Substitutions in a nanobody against an ArsC family transcriptional regulator

The surface covered by the nanobody was a compact patch of an ArsC family transcriptional regulator, where a helix ended, turned through a short loop and continued as a strand near the amino terminus. None of the binders was made or assayed, so all structures and binding effects are predictions.

Target sequence: MLTIYVIHNCDTCRKAIKALDASGHPYQVHDLRKDGVSAALLEHILERVPVMTLLNKRSTTWRNLSDADKSGVDTDDLDSNKVRSLLMANPTLIKRPLLDTGDEIRVGYRDGDYDNL

Starting nanobody: QWQLVESGGGLVQAGGSLRLSCTASGFTFSIYYMAWYRQTAGNEREWVAFIRTDGKAIYAKSVKGRFTISRDNAKNTVYLQMNSLKPEDTAVYYCATGKGPRIDHGDLHWGQGTPVTVSS

The patch comprised target Leu20, Asp21 and Ser23 in the helix, Gly24, His25 and Pro26 in the loop, Tyr27, Gln28 and Val29 in the strand, and Met1. Below, residues belong to the nanobody unless marked as the target's. Each mutant was built on, and compared with, the best design so far, called the working design. At first this was the starting nanobody, which could not be placed reliably on the target.

Mutant 1. Glutamine was put in place of Asp104, a CDR3 residue with no assignable contacts. Introduced into the nanobody, it lowered the predicted affinity. The pose remained uncertain and offered no explanation.

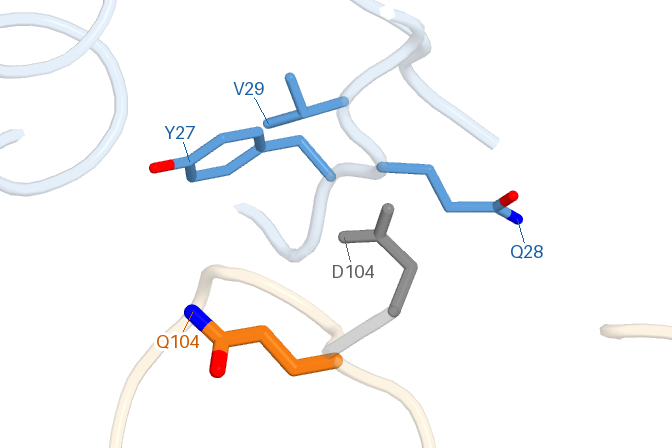
Glutamine (orange) in place of Asp104 (gray), with target Tyr27, Gln28 and Val29 (blue). Each close-up shows one of several predicted models, with close polar atoms joined by dashes; the discussion ignores those that don't recur across predictions.

Mutant 2. Glutamine in place of Tyr33 in CDR1 was tried with tyrosine in place of Arg102 in CDR3, both at positions with unknown partners. Modelled binding dropped. No dependable pose emerged, and the two effects could not be separated.

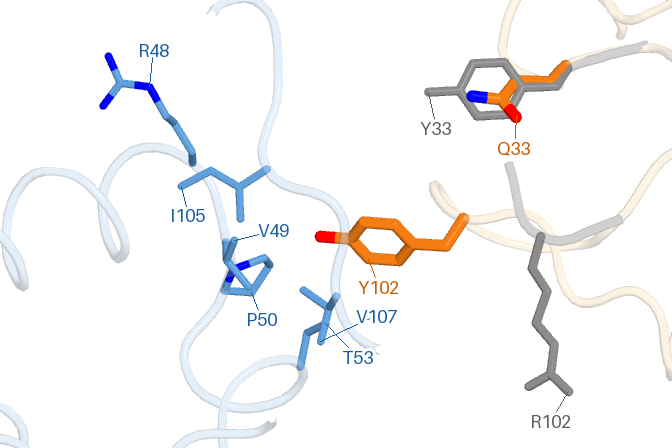
Glutamine in place of Tyr33 and tyrosine in place of Arg102, with the earlier binder overlaid on the new pose near target Arg48, Val49, Pro50 and Thr53.

Mutant 3. Aspartate was put in place of Ile103 in CDR3, whose contacts were likewise undefined. The prediction was a probable impairment. A hydrophobic side chain had become charged, but its surroundings remained unresolved.

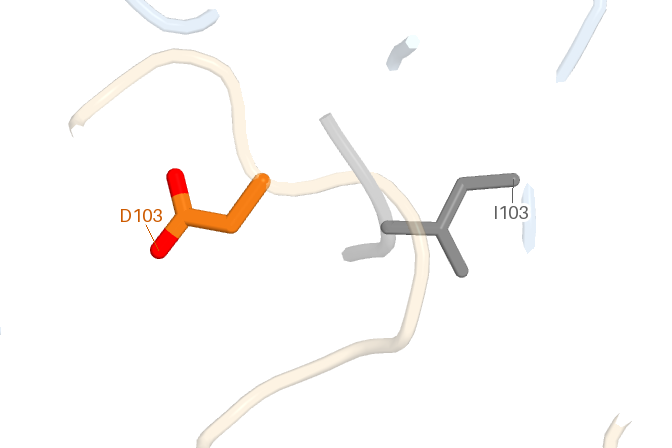
Aspartate in place of Ile103, with the earlier binder overlaid on the new pose and no target residue nearby.

Mutant 4. Tyrosine was put in place of Ile58, a CDR2 residue with no established partner. Its effect was to improve predicted binding greatly, and this mutant became the working design. The nanobody now had a well-defined pose, with Tyr58 against target His25 and Pro26. A flat aromatic ring probably suited the rings of histidine and proline better than a branched aliphatic chain did.

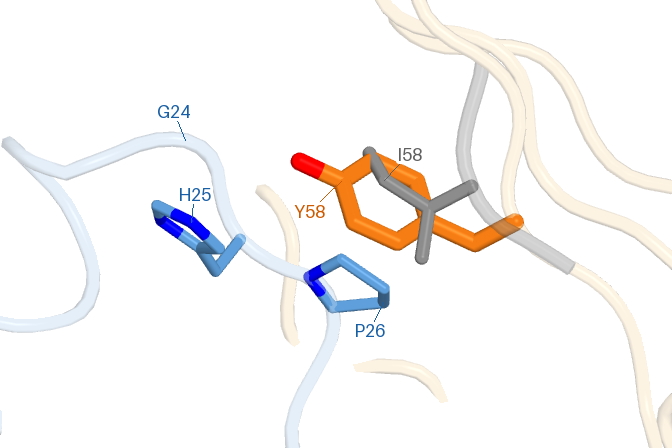
Tyrosine in place of Ile58, with target Gly24, His25 and Pro26.

Mutant 5. Serine was put in place of Arg52 in CDR2, which hydrogen-bonded to the backbone of target Ser23. Computed binding came out about equal to that of the working design, which was retained. Serine made no lasting contact, suggesting that the hydrogen bond contributed little net benefit.

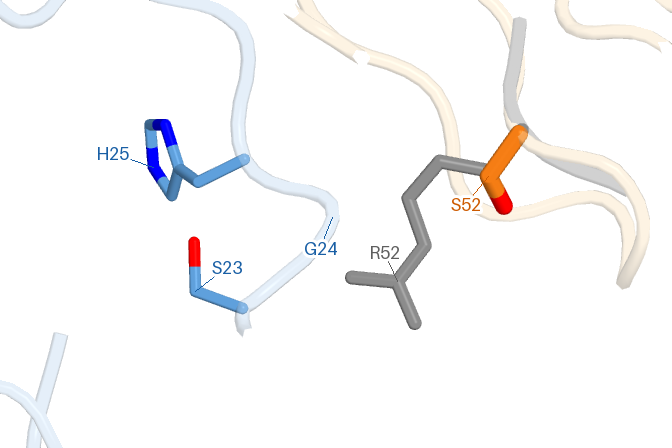
Serine in place of Arg52, with target Ser23, Gly24 and His25.

Mutant 6. Leucine was put in place of Tyr58, which rested on target His25 and Pro26. Expected binding afterward was far worse than that of the working design. The pose became uncertain again, as it had been with isoleucine, so hydrophobicity alone seemed insufficient here.

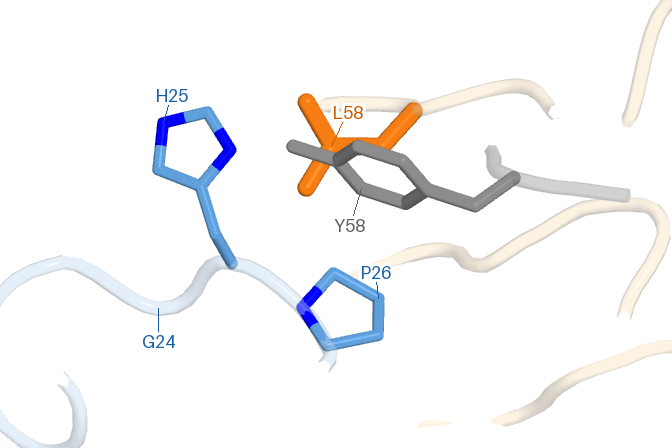
Leucine in place of Tyr58, with target Gly24, His25 and Pro26.

Mutant 7. Leucine was put in place of Arg102, which lay against target Tyr27 and Val29. Its introduction severely compromised the predicted affinity, and no reliable pose remained. Leucine may have lacked the reach or the flat, charged tip that lets arginine lie along an aromatic ring.

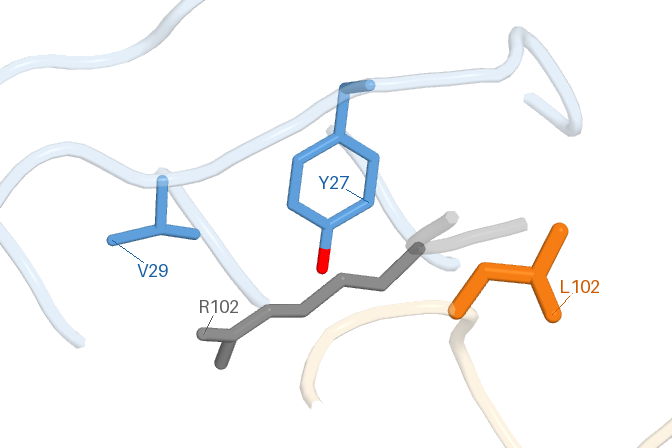
Leucine in place of Arg102, overlaid on the earlier pose beside target Tyr27 and Val29.

Mutant 8. Threonine in place of Arg52 was tried with methionine in place of Asp104. The arginine had hydrogen-bonded to the backbone of target Ser23, while the aspartate had touched target Gln28 and hydrogen-bonded to the backbone of target Val29. Modelled binding fell sharply, and the defined pose was lost. The tolerance for serine at position 52 cast suspicion on the methionine, although neither substitution was examined alone.

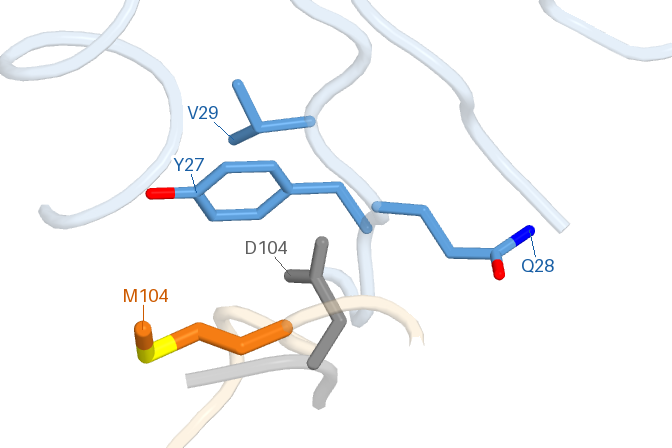
Methionine in place of Asp104, with target Tyr27, Gln28 and Val29.

Mutant 9. Lysine was put in place of Arg52, the hydrogen-bond partner of target Ser23. A probable impairment was predicted. Lysine lost that bond and leaned on target Gly24 instead. Serine had lost the same bond harmlessly, so these contacts did not account for the decline.

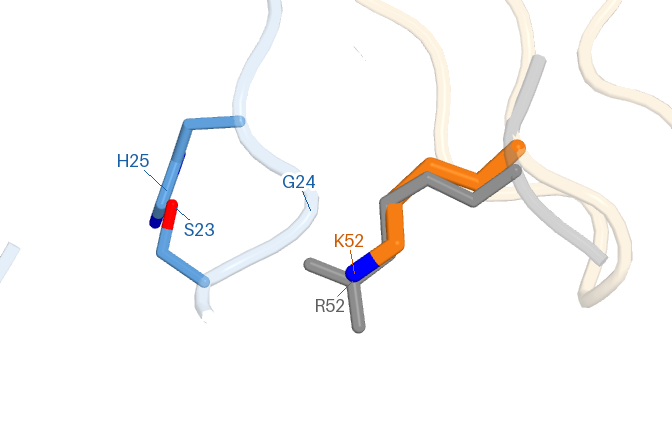
Lysine in place of Arg52, with target Ser23, Gly24 and His25.

Mutant 10. Threonine was put in place of Ile31, a CDR1 residue with no persistent target contact. This improved predicted binding, and the substitution joined Tyr58 in the working design. Threonine did not engage the target either, leaving the gain unexplained by contacts.

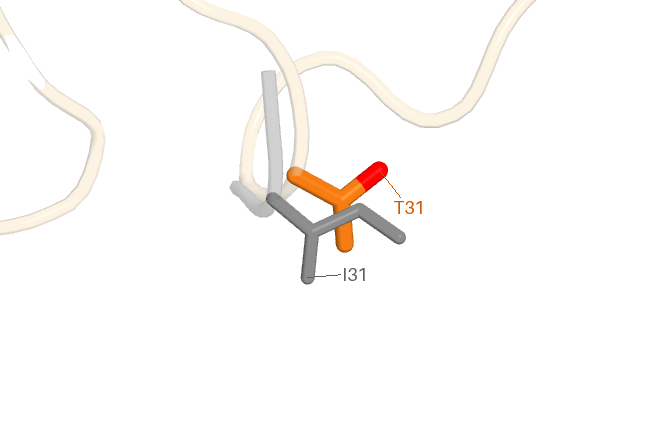
Threonine in place of Ile31, with no target residue close enough to show.

Mutant 11. Serine was put in place of Asp107, a CDR3 residue without a regular partner on the target. Computed binding came out weaker than for the working design. Serine also lacked a partner, so the effect may have been indirect, through loop shape or charge.

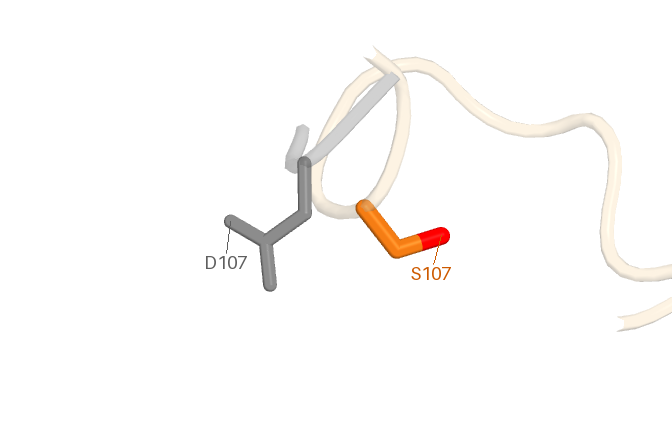
Serine in place of Asp107, with no target residue nearby.

Mutant 12. Proline was put in place of His105 in CDR3, which had no stable contact with the target. Expected binding afterward was on par with that of the working design, which stayed unchanged. Proline found no partner, but Arg52 gained contact with target Gly24 and Pro101 lost contact with target His25. These shifts were presumably minor or offsetting.

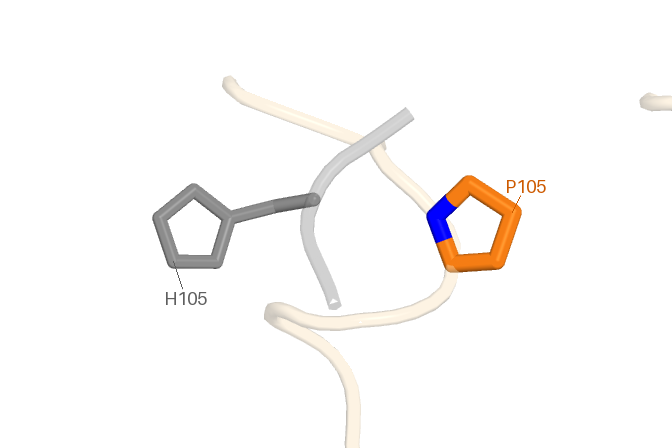
Proline in place of His105, with the earlier binder overlaid on the new pose and no target residue in range.

Mutant 13. Isoleucine in place of Phe50 in CDR2 was combined with valine in place of Pro101 in CDR3. Phe50 had touched target Pro26, while Pro101 had nestled against target Asp21, Gly24, His25 and Tyr27, sharing a backbone hydrogen bond with the last. Introduced together, the substitutions gave a much lower predicted affinity. Both positions kept their contacts, except that with target His25. However, Asp104 lost its hold on target Gln28 and Val29, and Arg52 shifted from target Ser23 to Gly24. Losing either proline's rigidity or phenylalanine's ring could have unsettled the interface.

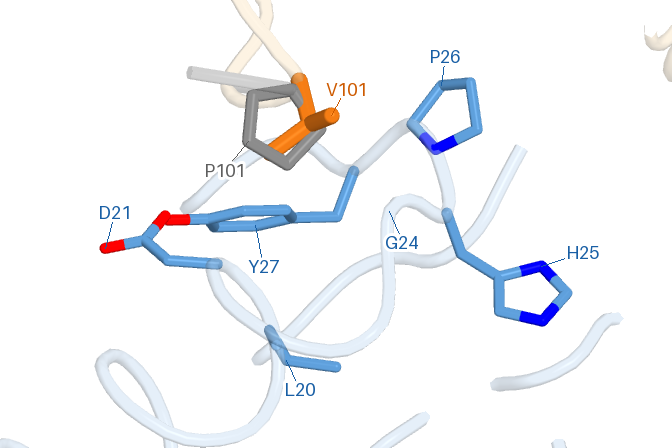
Valine in place of Pro101, with target Leu20, Asp21 and Gly24 through Tyr27.

Mutant 14. Leucine in place of Arg102, still the neighbor of target Tyr27 and Val29, was tried again, now with Thr31 present. Modelled binding dropped steeply. The nanobody again could not be placed reliably, so Thr31 apparently did not compensate for the missing arginine.

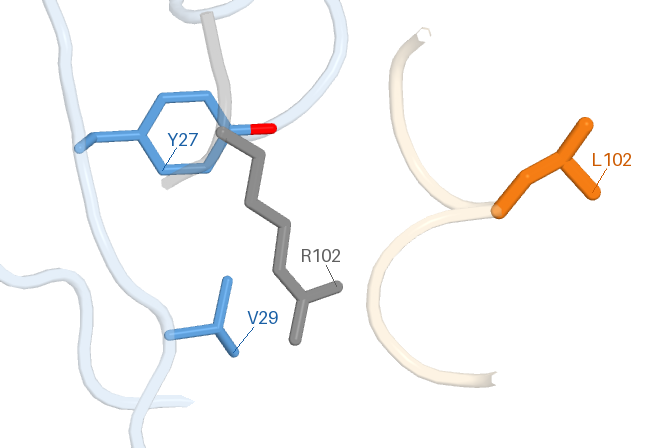
Leucine in place of Arg102, superimposed on the earlier pose with target Tyr27 and Val29.

Mutant 15. Lysine was put in place of Arg102, which spanned target Tyr27 and Val29. The prediction was a probable impairment, though a smaller one than with leucine. Lysine kept both contacts. A long, positive side chain thus seemed to preserve the pose, with arginine's flat guanidinium group perhaps fitting the target tyrosine better.

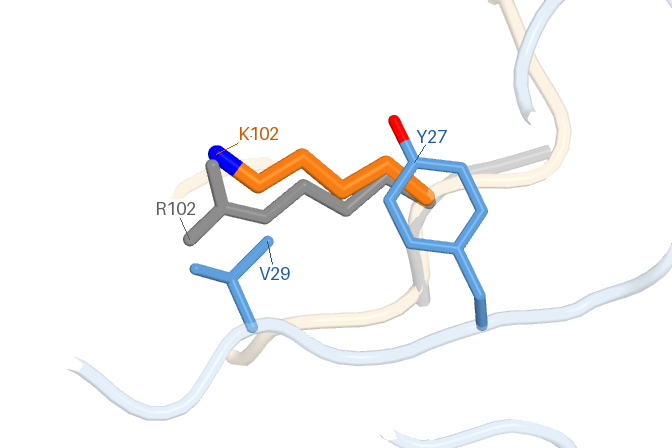
Lysine in place of Arg102, with target Tyr27 and Val29.

Mutant 16. Phenylalanine was put in place of Ile103, which touched target Met1 and Pro26 and shared a backbone hydrogen bond with target Tyr27. This did essentially nothing to predicted binding and was not carried forward. Only the backbone bond survived at this position, while Pro101 parted from target His25 and Asp104 stopped resting on target Gln28. Main-chain pairing probably mattered more than this packing.

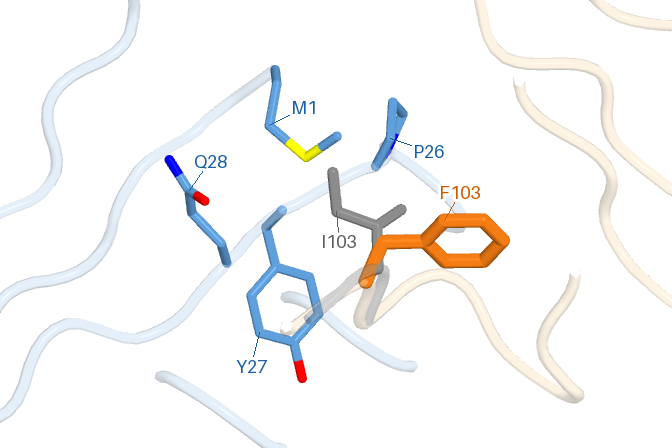
Phenylalanine in place of Ile103, with target Met1, Pro26, Tyr27 and Gln28.

Mutant 17. Threonine in place of Gly100 was combined with proline in place of His105, at CDR3 positions that had no sustained target contact. Computed binding came out stronger than for the working design, and both substitutions were kept. Thr100 now met target Asp21 and Arg52 touched target Gly24, while Pro105 had no partner. Proline alone had produced the same Arg52 contact without benefit, so threonine probably supplied the gain, though cooperation between the two remained possible.

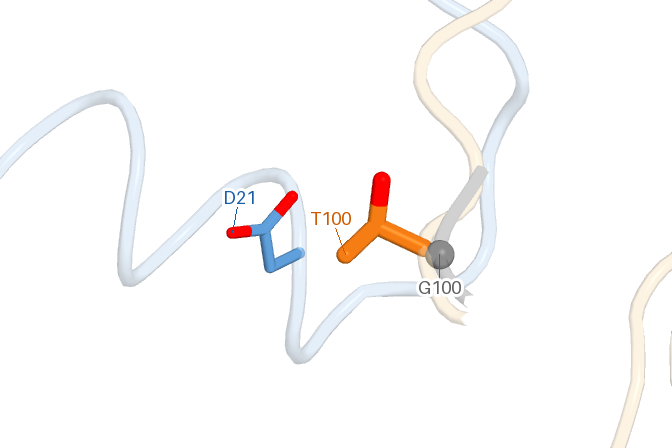
Threonine in place of Gly100, with target Asp21.

Mutant 17 was the best design overall. It carried Thr31, Tyr58, Thr100 and Pro105, had a confidently modelled interface, and was predicted to bind far better than the starting nanobody.

Final nanobody: QWQLVESGGGLVQAGGSLRLSCTASGFTFSTYYMAWYRQTAGNEREWVAFIRTDGKAYYAKSVKGRFTISRDNAKNTVYLQMNSLKPEDTAVYYCATGKTPRIDPGDLHWGQGTPVTVSS

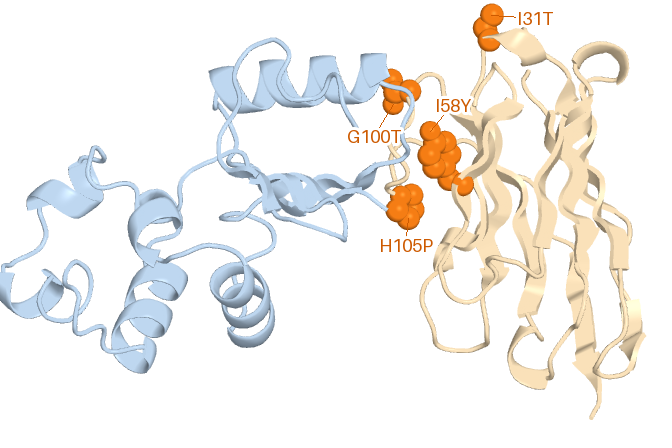
The final complex, with the target pale blue, the nanobody pale orange and side chains that differ from the start as orange spheres.

Against this target, the predictions favored tyrosine at position 58, which in the final model lay on target His25 and Pro26 and hydrogen-bonded to the histidine. They also favored a CDR3 running along the target strand, with Pro101 and Ile103 pairing with the backbone of target Tyr27, arginine at 102 covering target Tyr27 and Val29, and Asp104 bonding to the backbone of target Val29. Threonine was preferred at 31 and probably at 100. Tyr33, Trp47 and Phe50 added aromatic contacts with target Gly24, Met1 and Pro26, respectively, although their individual worth was not established.

Serine at 52, phenylalanine at 103 and proline at 105 were tolerated. The predictions argued most clearly against branched aliphatic side chains at 58 and leucine at 102, and also against lysine at 52 or 102, aspartate at 103, glutamine at 104 and serine at 107. The paired replacements of Phe50 and Pro101, and of Arg52 and Asp104, were both strongly disfavored.